Mutating a nanobody against a phosphopantetheine-binding protein

The starting design is a 120-residue nanobody with no well-defined modelled position on its target, a phosphopantetheine-binding protein from Rummeliibacillus. Nothing here is measured: every structure and outcome is a prediction.

Target sequence: MTKQELKTLVQEYLDEDLEEVDWTESLLDLGMDSIRMMAIVDDIRVTGINVNFMEFAEKPSLEGWYNAITLHTN

Starting nanobody: DVQLVESGGGLVQPGGSLRLSCAASGDSISNLFVGWYRQAPGKQRELVATIETGGFIFYADSVKGRFTISRDNAKNTVYLQMNSLRPEDTAVYYCNALRLGPYGPIYSYWGQGTLVTVSS

Structure prediction before any mutation:
Amino acid sequence: MTKQELKTLVQEYLDEDLEEVDWTESLLDLGMDSIRMMAIVDDIRVTGINVNFMEFAEKPSLEGWYNAITLHTN
Amino acid sequence: DVQLVESGGGLVQPGGSLRLSCAASGDSISNLFVGWYRQAPGKQRELVATIETGGFIFYADSVKGRFTISRDNAKNTVYLQMNSLRPEDTAVYYCNALRLGPYGPIYSYWGQGTLVTVSS
Repeated sequence: MTKQELKTLVQEYLDEDLEEVDWTESLLDLGMDSIRMMAIVDDIRVTGINVNFMEFAEKPSLEGWYNAITLHTN
Repeated sequence: DVQLVESGGGLVQPGGSLRLSCAASGDSISNLFVGWYRQAPGKQRELVATIETGGFIFYADSVKGRFTISRDNAKNTVYLQMNSLRPEDTAVYYCNALRLGPYGPIYSYWGQGTLVTVSS
């Protein structure tokens, strides 16, 4: 999963435009919640990537999520 | 409010086994995402294993095939069965639980830790 693919996926769950968002910024401050976070994790798992929800909850930013995804891609 | 109490740590020889327990109170473990973390002296805390509310299980590469996470809803307890223990498994082991509110915050709870020492 590329950075652009992740951003496009997360954008589907948020009203805020992610184009100007710093990747270190907390997604919780942009309106992310636990329900949408779990839905995103499920969407990523459907693609075959075995991501861990607790890692996403610990570092809830685009950068944190991208790093977690790359650790578990093969 | 959720409380977690770890037990089962101790001194064991290399190749030995231990079972850690994380007893929860204040909520059912069926509603919690539960994980085991460990921290060796002078090192960063690292994730060991997790079990989600839906039963999805994750293991760190360093413990795959040696450790097994499980839960017993009737006892409200999560276990970590540790087999084929090595000196590098020596650490304080912590239980962590996440409770998800609908449309709301994620609550995080930590136990006090239990020491595992693997030494000849």

Residues are numbered sequentially along each chain, not by an antibody scheme. Each round mutates the best design so far and is compared with it.

Q: Round 1 makes L98F and I106G in the binder's CDR3, where neither residue has reliable contacts to begin with. Does this weaken binding?

A: No, predicted binding is stronger, and both mutations are kept. F98 rests on target M54, while G106 makes no consistent contact. An aromatic ring suits methionine, and glycine may relieve crowding, but this round cannot separate the two.

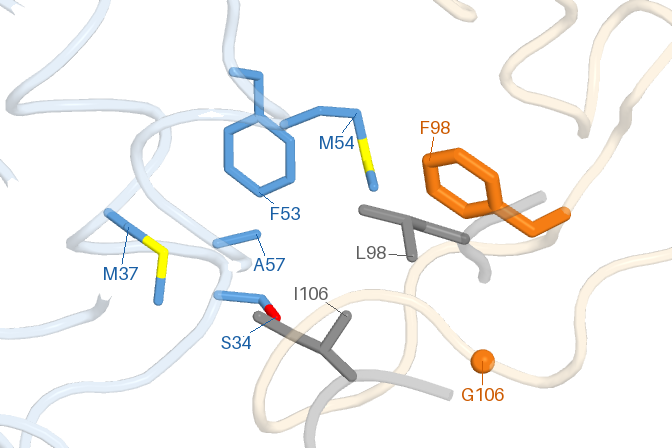
L98F and I106G near target S34, M37, F53, M54 and A57, with old side chains gray, new ones orange and target residues blue. Here and below, any dashes link polar atoms that lie close in one sampled model; only those that persist from model to model count as bonds in the text.

Q: Binder L100, in CDR3, lies against target S34 and F53. Can I order L100I without worrying about losing binding?

A: No, predicted binding drops sharply, so it is set aside. The binder no longer settles on the target. Isoleucine branches closer to the backbone, which this version of the loop may not accommodate.

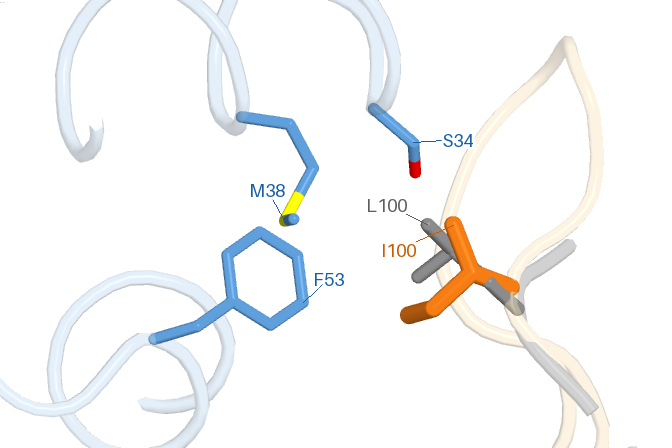
L100I with target S34, M38 and F53.

Q: Besides L100's contacts with target S34 and F53, binder P102 hydrogen-bonds through its backbone to S34. Could L100P with P102A boost affinity?

A: No, predicted binding falls, and the pair is dropped. P100 meets target M38 instead, and A102 only grazes D33 and I35. Binder Y103 and G104 also lose backbone bonds to S34. Relocating a proline probably reshapes the loop, at a cost that new bonds elsewhere do not repay.

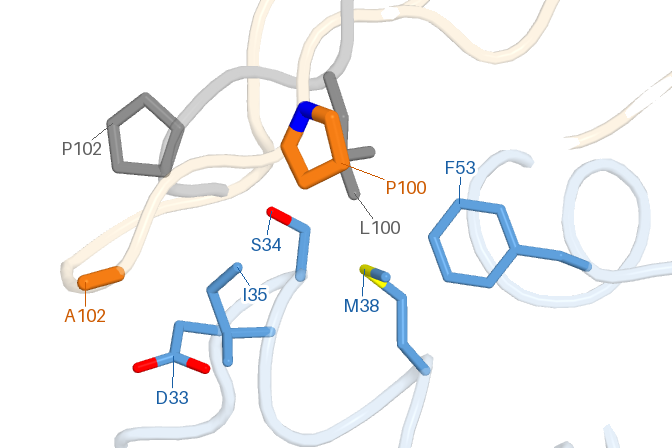
L100P and P102A with target D33, S34, I35, M38 and F53.

Q: Binder F56, in CDR2, sits against target R45 and N50. Is F56R favourable or unfavourable?

A: Unfavourable in the prediction, so it is not kept. R56 forms a salt bridge with target D42, but the binder shifts: its E52 loses a salt bridge to target R45, and its F58 leaves target H72. The new ion pair apparently costs more than it brings.

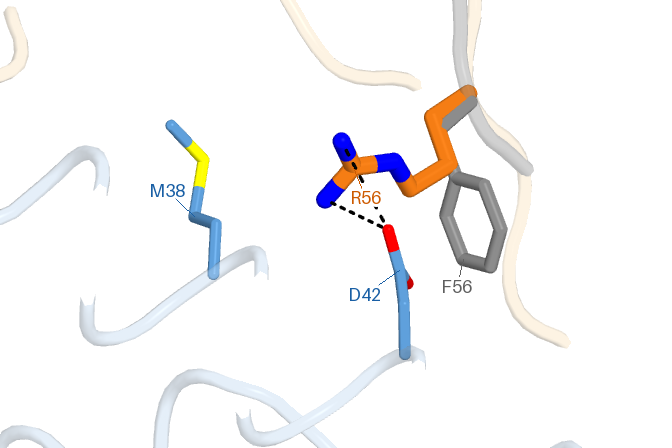
F56R with target M38 and D42, the old binder laid onto the new pose.

Q: In CDR3, binder L100 touches target S34 and F53, and P105 touches M54 and A57. Does L100I with P105G compromise recognition?

A: No, predicted recognition improves, and both carry forward. I100 holds S34 and F53 and adds I35, while G105 just brushes S34. Binder F33 and T50 gain contacts with target M54 and N52 respectively, although G101 and P102 lose their bonds to S34. Since L100I alone fares badly, P105G makes the difference, perhaps by freeing the loop to seat isoleucine.

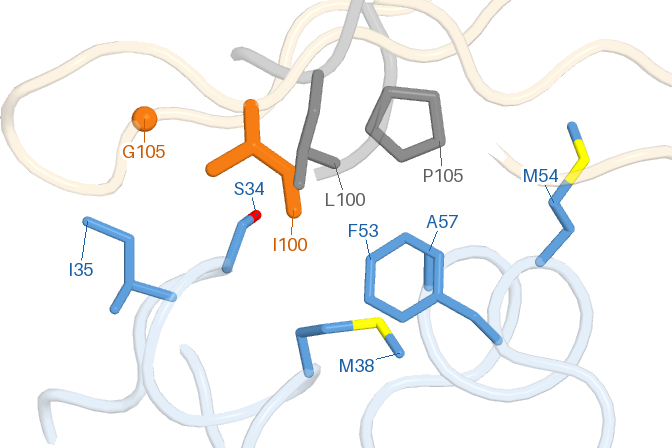
L100I and P105G with target S34, I35, M38, F53, M54 and A57.

Q: Binder F56 still contacts target R45 and N50. Claim: with this CDR3, F56R beats the best design so far. Agree or disagree?

A: Agree, predicted binding is far better, and R56 is kept. It hydrogen-bonds to N50 and lies along R45 despite their like charges, while binder F58 gains contact with target N50 and V51. This time the E52 salt bridge survives, suggesting that the altered CDR3 supports a pose that suits arginine.

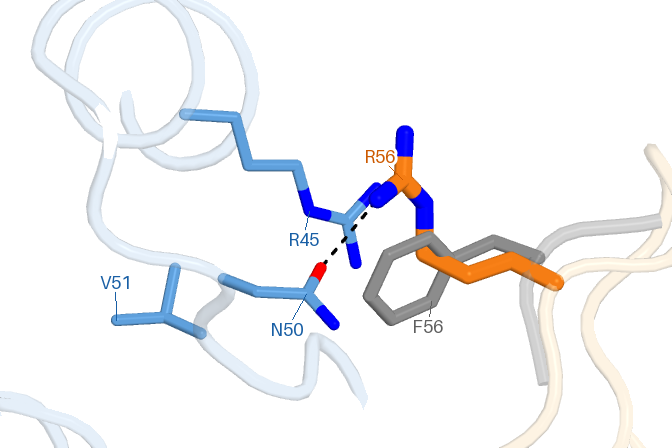
F56R with target R45, N50 and V51.

Q: Binder R56 engages target R45 and N50, and I100 touches S34, I35 and F53. Does R56I with I100Y weaken binding?

A: Yes, greatly in the model, and the pair is discarded. No dependable pose remains. Isoleucine cannot supply arginine's side-chain hydrogen bond, and tyrosine may be too bulky; either could be responsible.

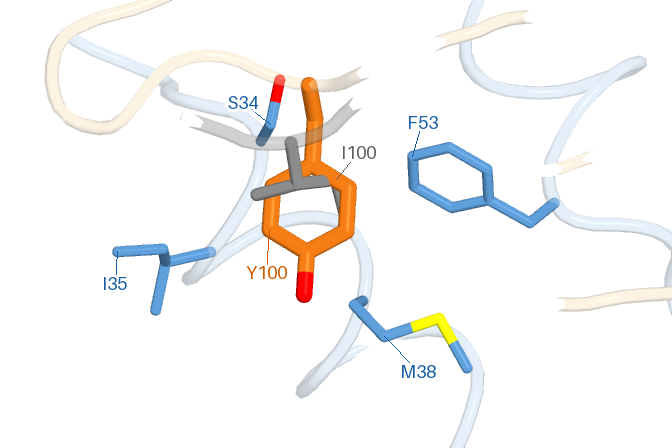
I100Y with target S34, I35, M38 and F53.

Q: Binder G104, in CDR3, shares a backbone-to-backbone hydrogen bond with target S34. Can I order G104V without risking binding?

A: No, binding is expected to fall steeply, so glycine stays. V104 touches target L28, and the bond is gone, though binder G101 picks one up with S34. Valine probably restricts the backbone shape needed here.

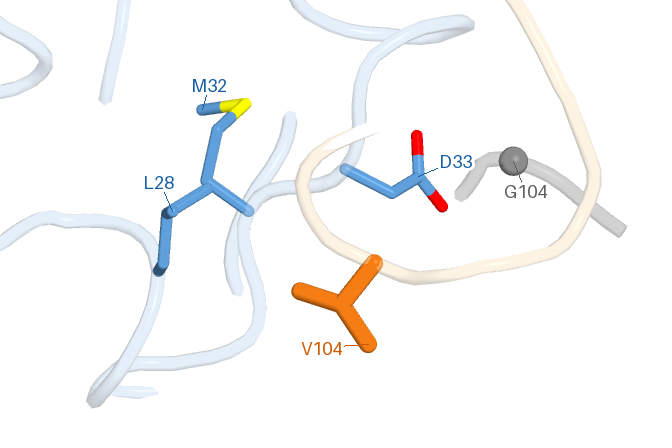
G104V with target L28, M32 and D33, the old binder laid onto the new pose.

Q: Binder E52, in CDR2, forms a salt bridge with target R45 and a hydrogen bond to F53's backbone, while I100 touches S34, I35 and F53. Could E52L with I100R boost affinity?

A: No, predicted binding is far poorer, and neither is adopted. The binder's placement becomes uncertain. Leucine can make neither of glutamate's polar interactions, and arginine brings charge to a largely oily patch, so both are suspects.

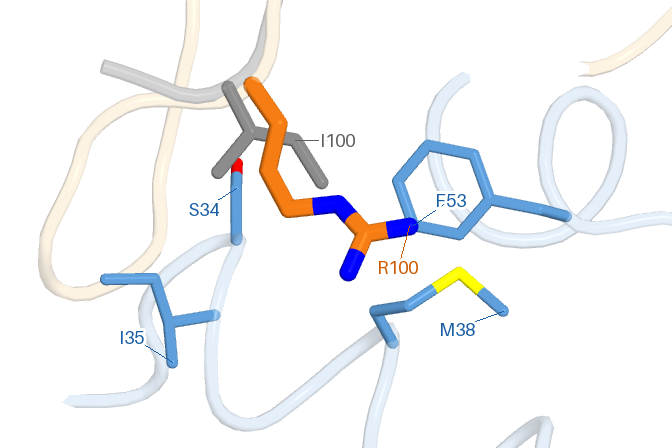
I100R with target S34, I35, M38 and F53, the variant laid onto the earlier design's pose.

Q: Binder R56 contacts target R45 and N50, and F98 now spans S34, F53, M54 and A57. Is R56N with F98V favourable or unfavourable?

A: Strongly unfavourable by prediction, so both are dropped. No clear binding arrangement emerges. Both side chains become shorter and may fail to reach their partners.

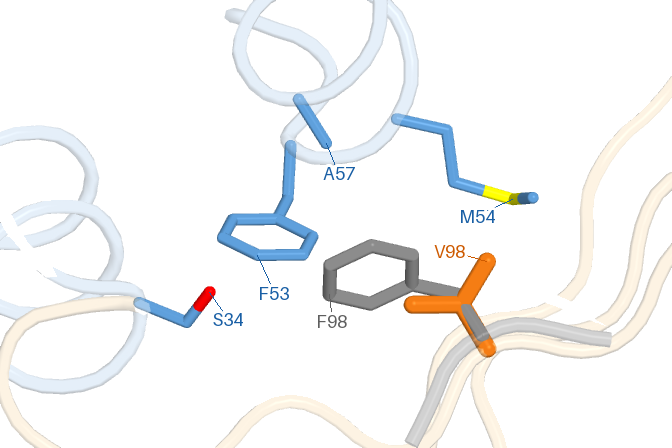
F98V with target S34, F53, M54 and A57, the variant laid onto the earlier design's pose.

Q: Binder F33, in CDR1, nestles against target M38, F53 and M54. T50, in CDR2, hydrogen-bonds to target N52 and touches M54. Does F33Y with T50I compromise recognition?

A: Yes, modelled recognition suffers badly, and the pair is rejected. The pose is no longer reliable. Tyrosine adds a hydroxyl among nonpolar neighbours, while isoleucine removes one beside N52; either change might explain it.

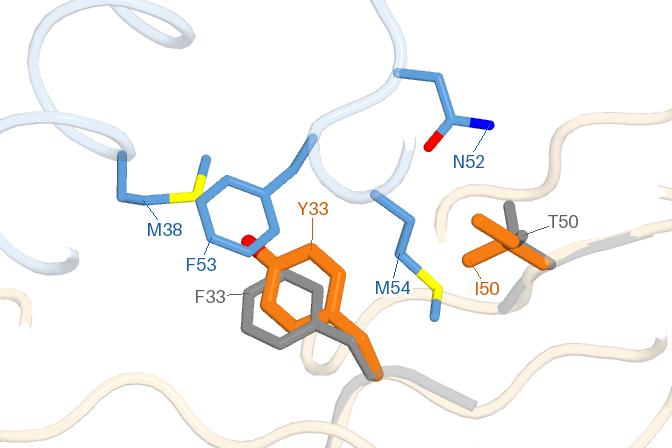
F33Y and T50I with target M38, N52, F53 and M54, the variant laid onto the earlier design's pose.

Q: Binder F98 and I100 together cover target S34, I35, F53, M54 and A57. Claim: F98L with I100V beats the best design so far. Agree or disagree?

A: Disagree, predicted binding is much worse, so neither is kept. The model cannot place the binder with confidence. Both replacements are hydrophobic but smaller, which suggests that filling the space matters too.

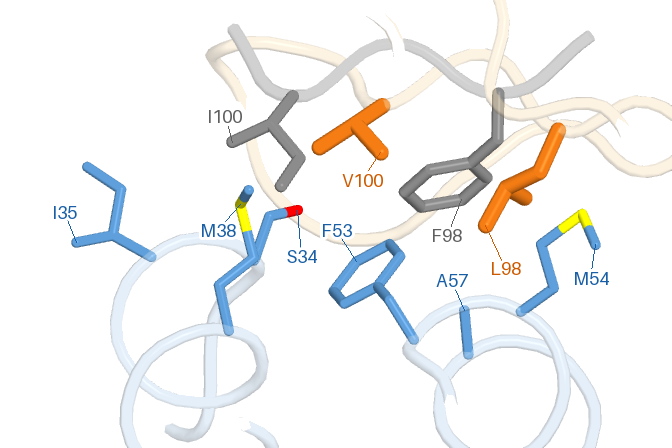
F98L and I100V with target S34, I35, M38, F53, M54 and A57.

Q: Binder T50 contacts target N52 and M54, while G106 skims S34. Does T50I with G106N weaken binding?

A: Yes, predicted binding is far weaker, and both are set aside. No settled pose is found. Losing threonine's hydrogen bond or crowding CDR3 could account for it.

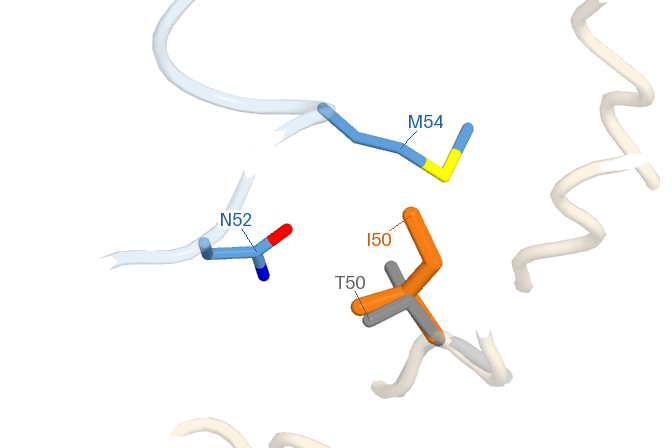
T50I with target N52 and M54, the variant laid onto the earlier design's pose.

Q: Binder F33 touches target M38, F53 and M54, and G104 bonds to S34's backbone. Can I safely order F33M with G104V?

A: No, a large loss is predicted, and the pair is dropped. M33 retains F53 and M54 but misses M38, and V104 again trades its bond for contact with target L28. G104V does comparable harm alone, so methionine's own effect is unclear.

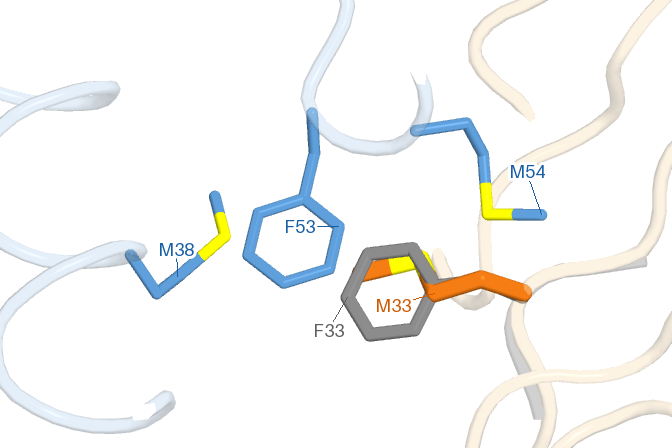
F33M with target M38, F53 and M54.

Q: Binder F33 leans on target M38, F53 and M54. Could F33R boost affinity?

A: No, computed binding declines sharply, so F33 stays. The binder has no clear seat. Burying a charge against methionine and phenylalanine is probably costly.

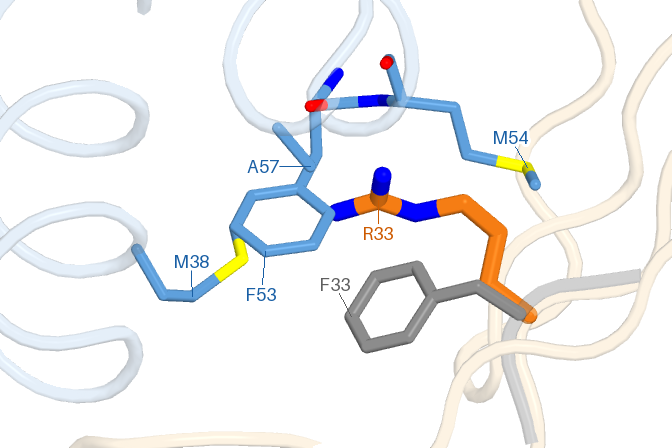
F33R with target M38, F53, M54 and A57, the variant laid onto the earlier design's pose.

Q: Binder G35, in CDR1, lightly touches target M54, and T50 contacts N52 and M54. Is G35S with T50I favourable or unfavourable?

A: Very unfavourable in the model, and neither carries forward. The pose becomes uncertain, perhaps because serine crowds M54. Every pair containing T50I shares this outcome, which casts suspicion on it, although it is never tested alone.

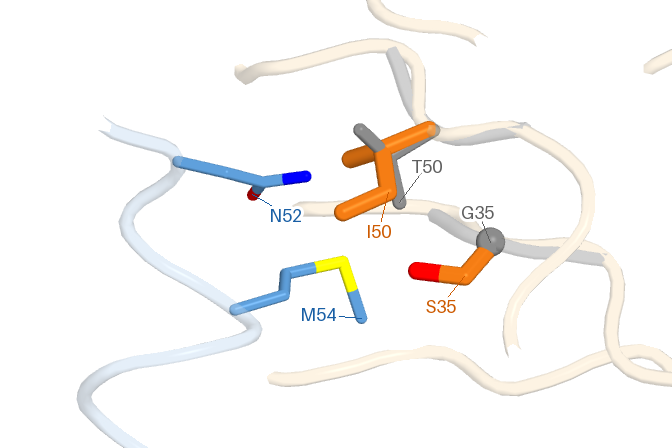
T50I and G35S with target N52 and M54, the variant laid onto the earlier design's pose.

Q: Binder F33 presents its ring to target M38, F53 and M54. Does F33W compromise recognition?

A: Yes, predicted recognition is severely compromised, and it is discarded. No convincing complex forms. Tryptophan is aromatic but larger, so this spot seems selective for shape as well as hydrophobicity.

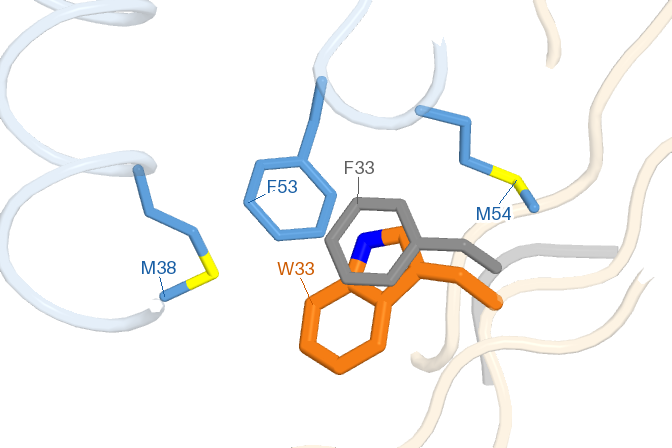
F33W with target M38, F53 and M54.

Q: Binder G106 makes only glancing contact with target S34. Claim: G106I beats the best design so far. Agree or disagree?

A: Disagree, it is predicted to bind far worse, so glycine remains. Restoring the starting residue is enough to lose a well-defined pose. The slight contact does not explain this; the loop may need glycine's small size or flexibility.

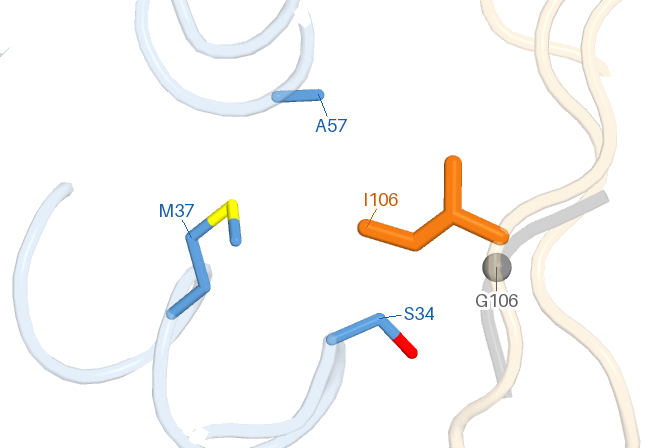
G106I with target S34, M37 and A57.

The best design overall comes from round 6 and carries F56R, L98F, L100I, P105G and I106G. It has a confidently modelled interface and is predicted to bind far better than the start.

Final nanobody: DVQLVESGGGLVQPGGSLRLSCAASGDSISNLFVGWYRQAPGKQRELVATIETGGRIFYADSVKGRFTISRDNAKNTVYLQMNSLRPEDTAVYYCNAFRIGPYGGGYSYWGQGTLVTVSS

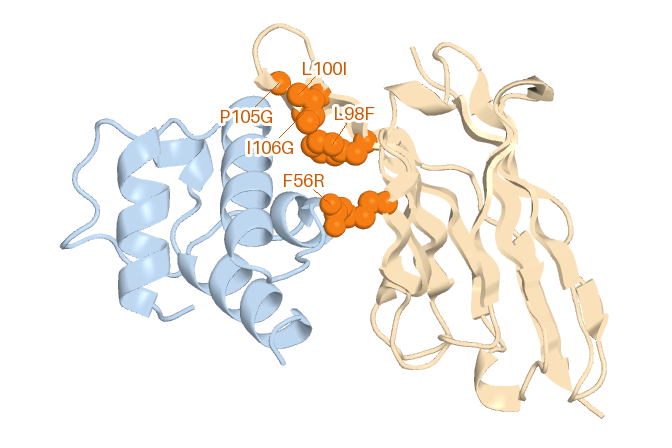
The final complex, with the target pale blue, the binder pale orange and side chains that differ from the start as orange spheres.

The predictions favour closely fitted hydrophobic side chains over the target's helical patch of I35, M38, F53, M54 and A57, supplied by binder F33, F98 and I100. Beside it, they favour polar partners: binder E52 for target R45 and the F53 backbone, T50 for target N52, and R56 for target N50. Binder F58 adds aromatic packing on target N50, V51, N52 and H72, as framework Y37 does on target E58.

In CDR3, the models prefer glycine at 104, which bonds to target S34's backbone, and at 105 and 106, which probably help the loop fit. They disfavour charge or extra bulk at binder position 33, branched side chains at 104 and 106 and, on evidence from paired mutations only, smaller residues at 98 and 100 or nonpolar ones at 50, 52 and 56. I100 and R56 are favoured only once glycine is present at 105, so each mutation needs judging in the design that will carry it.